Mutating a minibinder against a Campylobacter DUF4878 protein

The target was a DUF4878 domain-containing protein from Campylobacter.

Target sequence: MKFTRLLLIAILTFFITCGQESAEDVALNAIKALISGNDKKLSEYFALDEVTKSQGEQSAIKSKLKETSQELQEKIAKNGGLKDILVLNSTDEDDGIVVEINMLFNNQNSEKSQVKLEKIDGRWAVSF

Starting binder sequence: DERKERARRFARRSVARAEEEKKNGDGNNGNFFLQLYASFYDLLYDDDDDADLIRRAIAVARS

This is the structural model for those sequences.
């Protein structure tokens, strides 16, 4: 009896926790999706269905994401590979969050980026 | 509208920060998101008043 109720509570907690990503997690995972070229995750993290007005506009944006993914992969390779991706800070701005990310490369070079996120339909997404 | 104005403010801050970091000789300037952001802004809003902002963003990203 008690074990069964504890298991059900654990399962419910797990689903609630897994159903929402923080702004910092979305920023990190959007960069990881760029690195991997995962079109489905890019569409989701960049909220393309929600922010574009037409299929032509969405297609143009997807083409730019693919170009950026390729450039990022080339930069990573030039620097000997990616060592780590870290959140440096996050700041509330203009009803959203700006997350500062540092990509550390194996040759000890690094690149900082600022990612703007807004809440769209209760989920964080990269905004433009 | 409100989303466009927020995006413009963020783009201006991001370009200014990147220009300042380049001026200080920091060879590790982040530019891939700035270039992406400028391209998306131009595609989504298509406003002639923002042409200078887009050019500055691209110039900083390429340096």
């Amino acid at each position: 009896m008690k074990f069964t109720r504890l298991l059900l509570i654990a399962i419910l907690t797990f689903f609630i926790t897994c159903g929402q990503e923080s702004a910092e997690d979305v920023a990190l995972n959007a960069i990881k999706a760029l690195i991997s070229g995962n079109d489905k995750k890019l569409s989701e993290y960049f909220a393309l269905d929600e922010v574009t007005k037409s299929q032509g506009e969405q297609s143009a944006i997807k083409s730019k994401l693919k170009e950026t993914s390729q450039e990022l992969q080339e930069k990573i390779a030039k620097n000997g590979g990616l060592k780590d991706i870290l959140v440096l800070n996050s700041t509330d701005e203009d009803d959203g969050i700006v997350v500062e990310i540092n990509m550390l490369f194996n040759n000890q070079n690094s690149e900082k980026s600022q990612v703007k996120l807004e809440k769209i339909d209760g989920r964080w997404a990269v905004s433009f | 509208d409100e989303r466009k104005e927020r995006a413009r403010r963020f783009a201006r801050r991001s370009v200014a920060r990147a220009e300042e970091e380049k001026k200080n000789g920091d060879g590790n300037n982040g530019n891939f998101f700035l270039q992406l952001y400028a391209s998306f802004y131009d595609l989504l809003y298509d406003d002639d008043d923002d042409a200078d902002l887009i050019r500055r963003a691209i110039a900083v990203a390429r340096s």

All structures and binding outcomes here were predicted, with no affinity measurements behind them.

The first design made N29S+F40E in the starting binder, the initial baseline. Loop residue N29 had grazed target E111, while F40 in helix 2 had rested against target F46, I61, K64, L65 and F128. The pair ranked worse, and the binder could not be placed reliably. A carboxylate in a largely hydrophobic patch was the likely cause, though neither mutation was isolated.

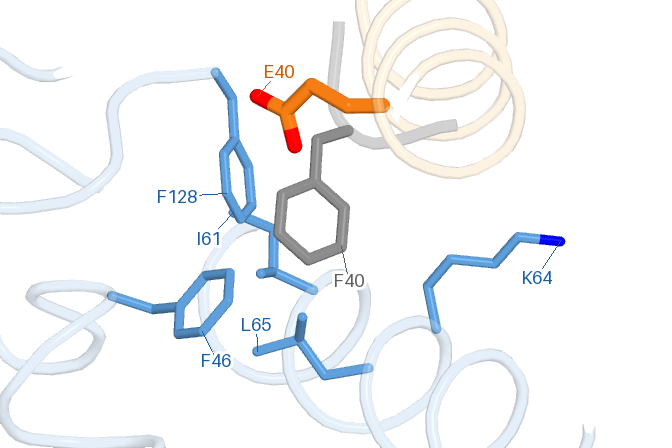
Binder F40E beside target F46, I61, K64, L65 and F128, with the old side chain gray, the new one orange and target residues blue. Each close-up shows one of several predicted models, with close polar atoms joined by dashes; the description keeps to bonds found in a majority of the models.

F40Y alone changed the same binder ring, nestled among target F46, I61, L65 and F128. It was predicted to bind more weakly. No dependable pose emerged, suggesting that even an added hydroxyl was too polar or too bulky for this patch.

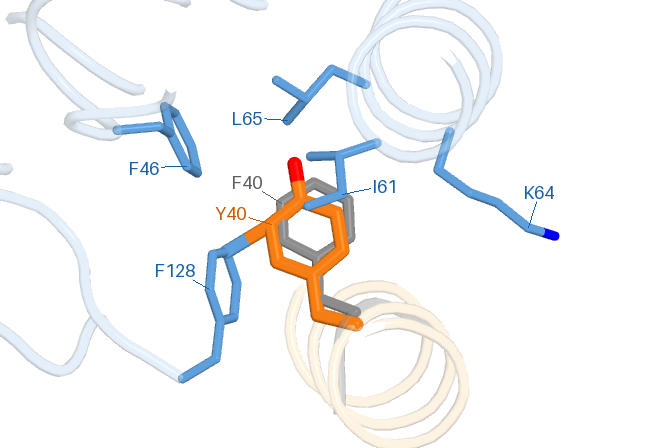
Binder F40Y among target F46, I61, K64, L65 and F128.

R6E reversed a charge in binder helix 1, where arginine had touched target D94 and formed a salt bridge with E118, close to the positive K116. The ranking hardly moved, and the baseline stayed. The glutamate lay near acidic target D95 and E118, so one imperfect electrostatic setting may have replaced another.

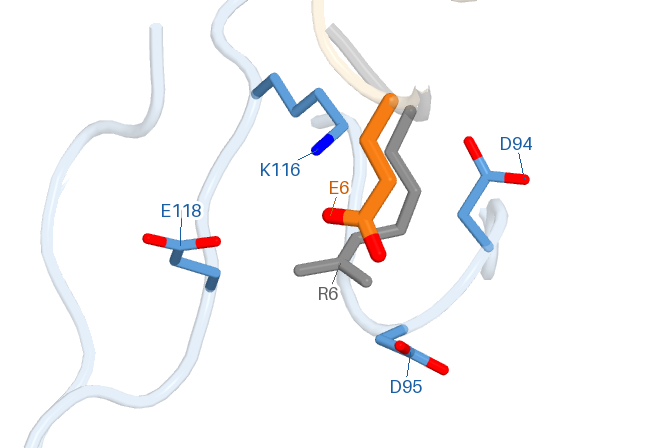
Binder R6E near target D94, D95, K116 and E118.

A7F enlarged a helix 1 alanine that had only brushed target F128. Computed binding went up, and this design became the baseline. The new ring lay against target S127 and F128, plausibly covering more nonpolar surface. Binder R3 also gained contact with target V51, although binder R6 lost its salt bridge and binder Y37 lost contact with target F128.

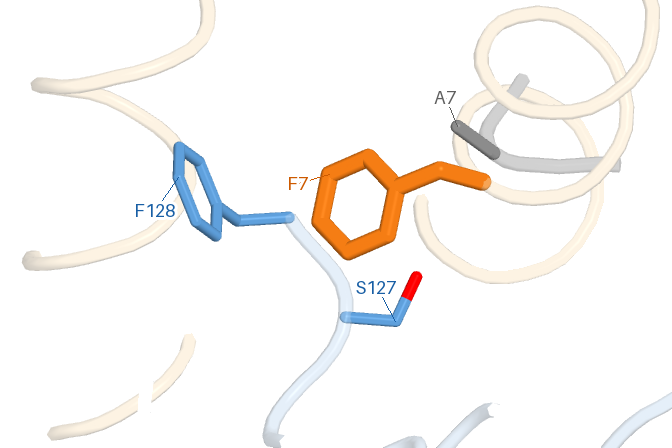
Binder A7F beside target S127 and F128.

L36E+L43A replaced two leucines of helix 2. L36 had leaned on target F46, L65 and T68, and L43 on target A60, I61 and K64. The design was far inferior by the score and had no reliable bound arrangement. Burying a charge and trimming a hydrophobic side chain could each have contributed.

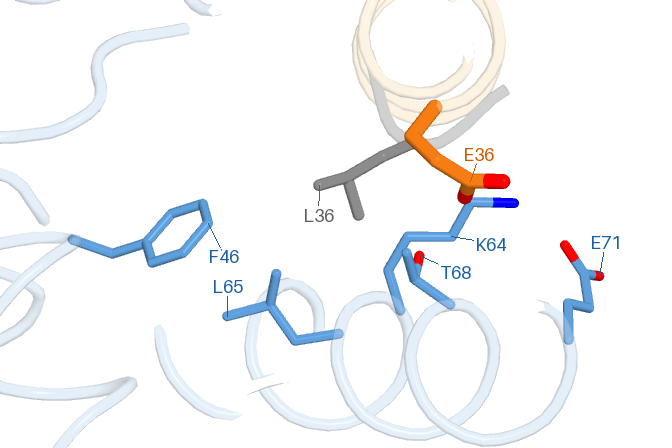
Binder L36E with target F46, K64, L65, T68 and E71.

In helix 1, R3K+R9L altered two arginines. R3 had touched target V51 and paired with E118, while R9 had paired with target D94. Computed binding went down. The lysine kept the salt bridge without the surrounding packing, and the leucine found no steady partner. Either loss might have explained the decline.

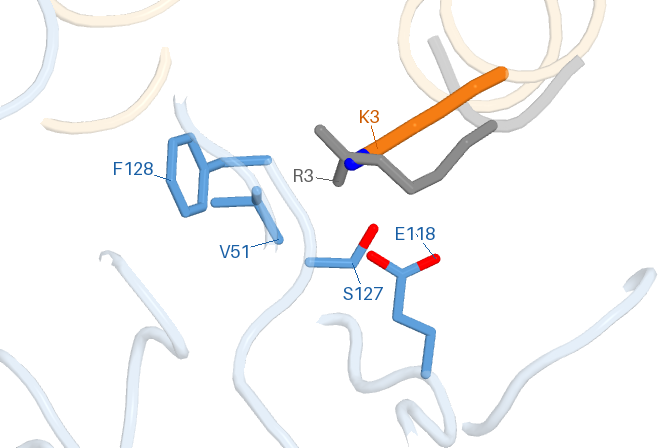
Binder R3K near target V51, E118, S127 and F128.

F32M removed a ring at the start of helix 2 that had contacted target I31, L72, M103 and S113, with a backbone hydrogen bond to E111. The design ranked about level and was not kept. Methionine still reached target I31 and L72, apparently enough to stand in for the ring.

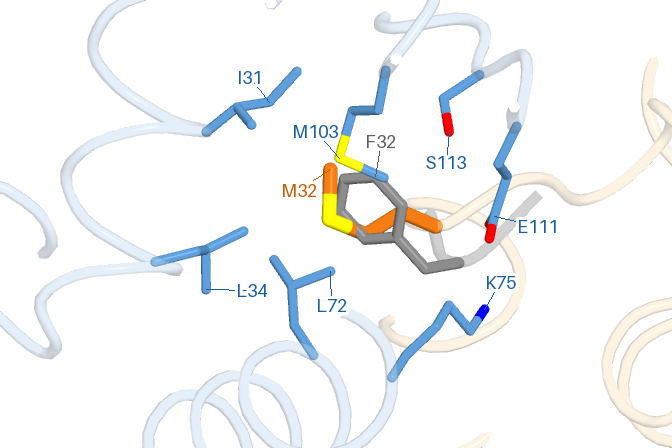
Binder F32M among target I31, L72, M103, E111 and S113.

G30P+F33W changed a loop glycine at the edge of target E111 and a helix 2 phenylalanine lying against target I31, L34, S113 and V115. Predicted binding was essentially unchanged, so the baseline stood. Proline remained peripheral, while tryptophan extended to target F46, Q114 and V126. There seemed to be room for a larger ring, but the added contacts did not explain the flat result.

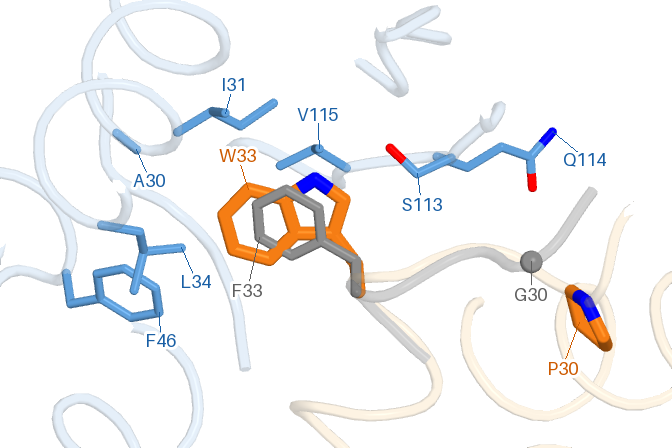
Binder F33W and G30P with target I31, L34, F46, S113, Q114 and V115.

N29R lengthened a loop residue that touched target K112 in this baseline. The score was much the same, and the mutation was dropped. Arginine formed a salt bridge with target E100, perhaps worth little once the costs of shedding water and ordering a flexible side chain were paid.

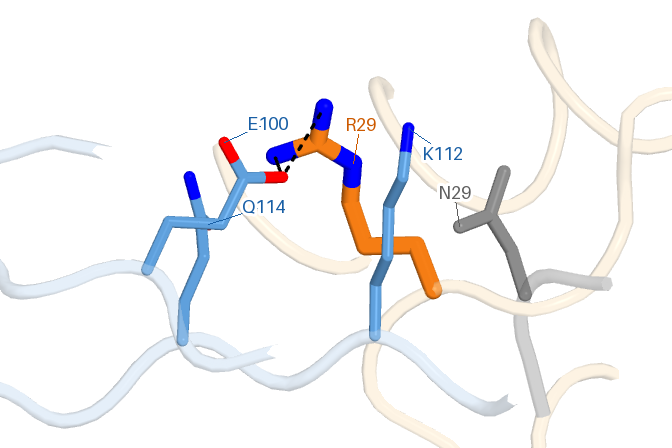
Binder N29R near target E100, K112 and Q114.

R6K+F40M changed the arginine beside target D94 and K116 and the ring against target F46, I61, K64, L65 and F128. The pair ranked alongside the baseline and did not replace it. Lysine formed salt bridges with target D95 and E118, and methionine retained target I61, K64 and F128. Binder position 40 apparently did not require an aromatic ring.

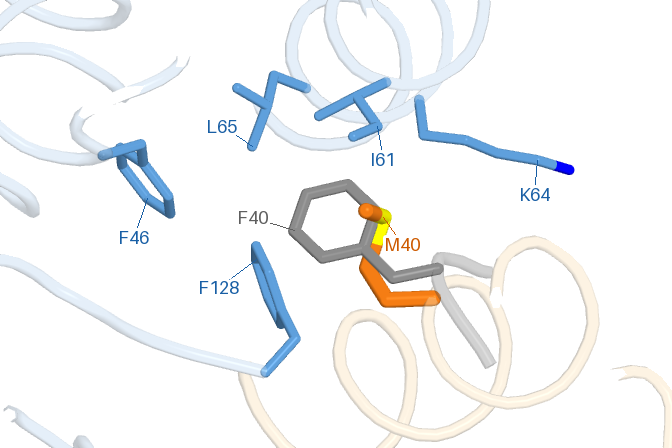
Binder F40M among target F46, I61, K64, L65 and F128.

F32S+L43I acted near both ends of helix 2, where F32 had met target I31, L72, M103 and S113, and L43 had met target A60, I61 and K64. Computed binding held roughly steady, and neither mutation was kept. Serine gave up the ring's packing but hydrogen-bonded to target E111, while isoleucine retained target A60 and I61. The polar bond and new contacts from binder Y37 to target V126 and F128 may have offset the loss.

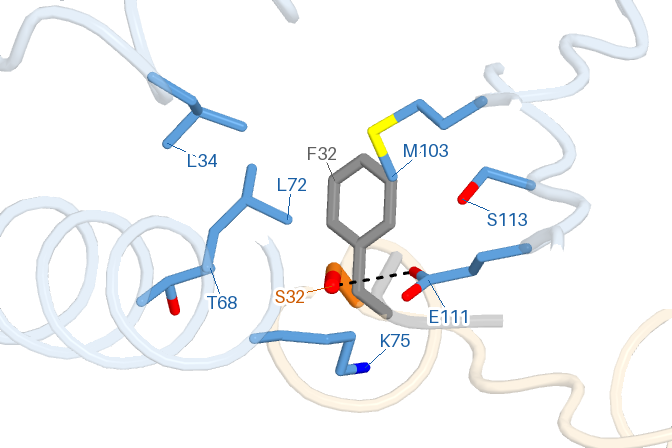
Binder F32S with target L34, T68, L72, M103, E111 and S113.

S39E+F40V changed neighbors in helix 2. S39 had touched target K64, and F40 had covered target F46, I61, K64, L65 and F128. The design was predicted to bind far more tightly and became the baseline. Glutamate lay against target K64, though also near the acidic E67, and valine kept target I61, K64 and F128. Binder F33 gained a backbone hydrogen bond to target S113, while binder R3 lost target V51 and E118. A smaller nonpolar residue may have let the helix settle differently, and an acid may have suited the nearby lysine, but their shares could not be separated.

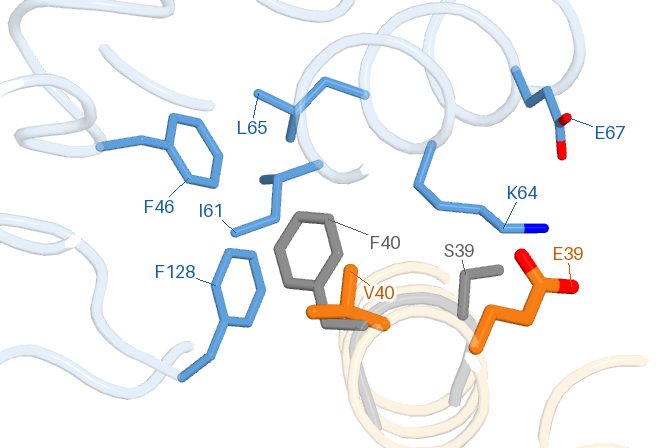
Binder F40V and S39E with target F46, I61, K64, L65, E67 and F128.

N29Q+I54V altered the loop asparagine, now only skimming target S110 and E111, and a helix 3 residue with no lasting target contact. The pair was superior by the score and was carried forward. Glutamine fitted among target K75, N79, F105, N109 and S110, hydrogen-bonding to N79 and making backbone hydrogen bonds with K75 and S110. Binder G27 also paired with the backbone of target S110, while binder V54 stayed off the interface. Anchoring of the loop was the likely reason, although an indirect effect of I54V remained possible.

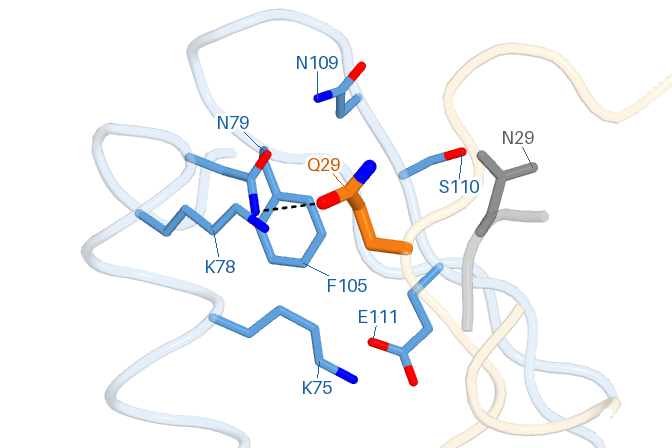
Binder N29Q among target K75, N79, F105, N109 and S110.

R17S+F33K replaced a helix 1 arginine hydrogen-bonded to target Q114 and the ring that now lay across target Q114, V115, K116, V126 and F128. The mutations were predicted to destabilize the complex greatly. No trustworthy pose was found. Lysine probably suited the ring's nonpolar neighbors poorly, and losing the arginine may have added to the cost.

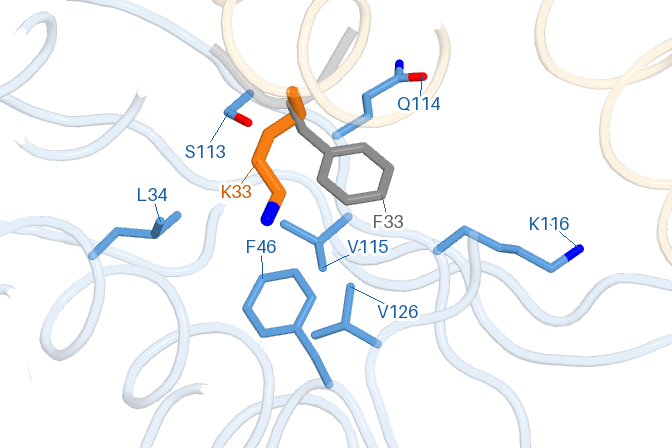
Binder F33K with target L34, F46, S113, Q114, V115, K116 and V126.

R9M+F10Y changed adjacent helix 1 residues, R9 paired with target D94 and F10 resting on target Q114 and K116. The ranking was about the same, leaving the baseline in place. Methionine had no steady contact, while tyrosine kept target K116 and hydrogen-bonded to the backbone of Q114. Either the salt bridge mattered little or the new bond made up for it.

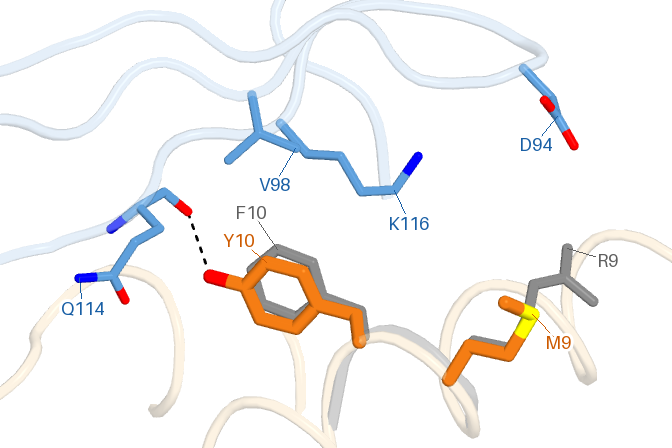
Binder F10Y and R9M near target D94, V98, Q114 and K116.

R17Q shortened the arginine that had touched and hydrogen-bonded to target Q114. Predicted binding scarcely changed, and the mutation was not adopted. Glutamine made only glancing contact there. The bond therefore seemed dispensable, which pointed toward F33K as the larger problem in R17S+F33K without proving it.

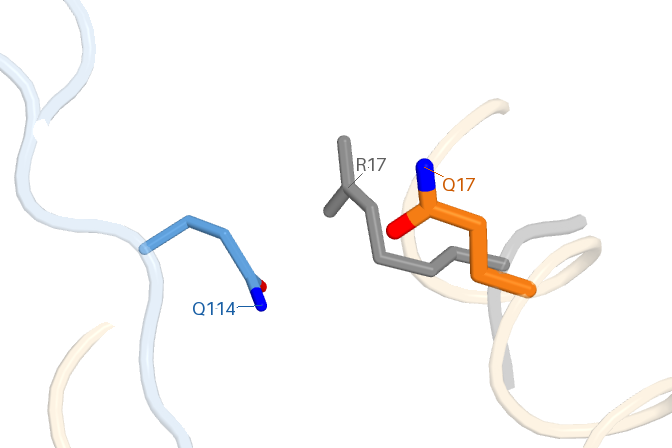
Binder R17Q beside target Q114.

Q29R+L44Y changed the loop glutamine bonded to target K75, N79 and S110 and a helix 2 leucine touching target E57. The design ranked far worse. Arginine merely brushed the glutamine's site, while tyrosine reached target E57 and I61. Loss of the loop's hydrogen bonds was a likely cause, though L44Y could have contributed. Arginine had been neutral here earlier, but it had then replaced an asparagine with no such network to lose.

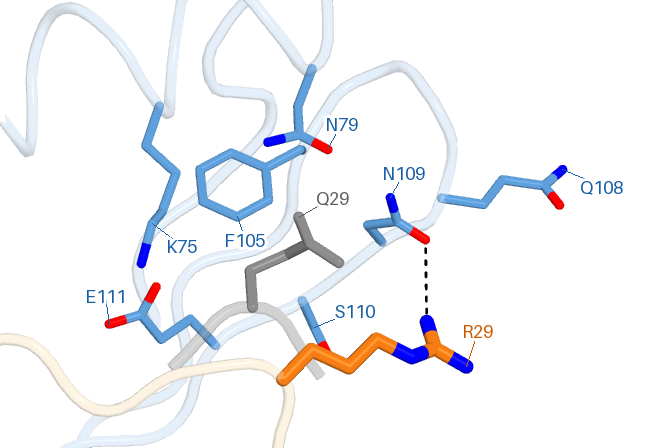
Binder Q29R with target K75, N79, F105, N109, S110 and E111.

R3E+F33L came next. Binder R3 had by now paired with target E57, close to K53, and binder F33 had spanned target Q114, V115, K116, V126 and F128. The pair was inferior by the score. Glutamate formed a salt bridge with target K53 but approached the acidic E50. Leucine kept the backbone bond to target S113 yet nestled against only S113 and V115, and the binder loop lost some hydrogen bonds. Reduced coverage by leucine was a plausible cause, with the charge reversal's part unresolved.

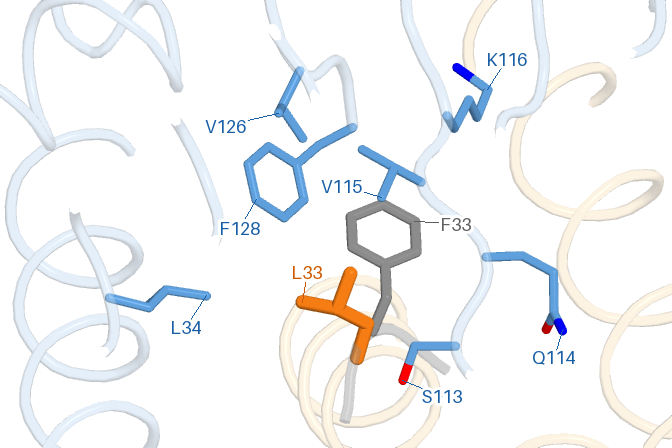
Binder F33L with target S113, Q114, V115, K116, V126 and F128.

Q29D alone put a short acid in place of the glutamine held among target K75, N79, F105, N109 and S110. Computed binding went down sharply. Aspartate made no lasting contact, and hydrogen bonds from binder G27 to target S110 and from binder N31 to target Q114 disappeared. Despite its nearby lysines, this site seemed to need the reach and neutral amide of glutamine.

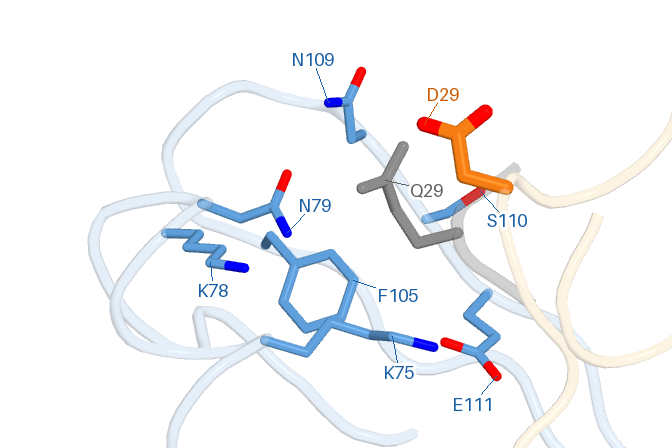
Binder Q29D among target K75, K78, N79, F105, N109 and S110.

The best design overall carried A7F+N29Q+S39E+F40V+I54V. It ranked far better than the starting binder, and its interface was predicted with confidence.

Final binder sequence: DERKERFRRFARRSVARAEEEKKNGDGNQGNFFLQLYAEVYDLLYDDDDDADLVRRAIAVARS

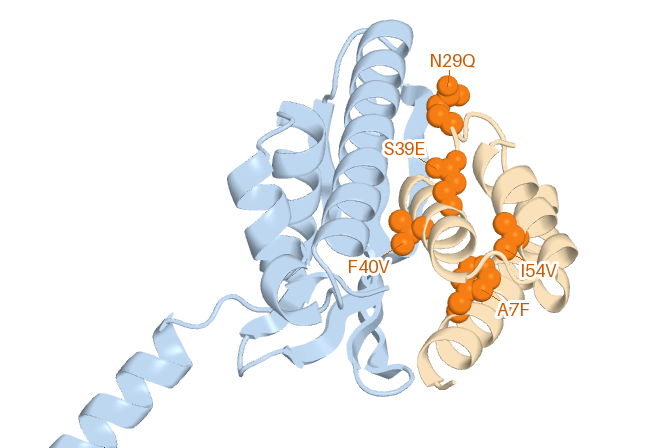
The final complex, with the target pale blue, the binder pale orange and side chains that differ from the start as orange spheres.

Against this target, the predictions favored a hydrophobic face on binder helix 2, built from F32, F33, L36, V40 and L43. Position 33 did best with a large aromatic near target V115 and V126, and leucine remained the choice at 36. Near target I61 and K64, the preferred combination was a small nonpolar valine at binder position 40 with glutamate at 39. Positions 32 and 43 were more forgiving. In the binder loop, the predictions favored glutamine at 29, bonded into the site formed by target K75, N79 and S110.

On binder helix 1, phenylalanine at 7 improved predicted binding when introduced, although its contacts did not persist in the final model, and positions 6 and 17 tolerated substitution. The predictions argued against tyrosine at binder position 40 and aspartate at 29. From paired mutations only, they also discouraged charges at 33, 36 or 40, a smaller side chain at 33, arginine in place of Q29, and replacement of R3.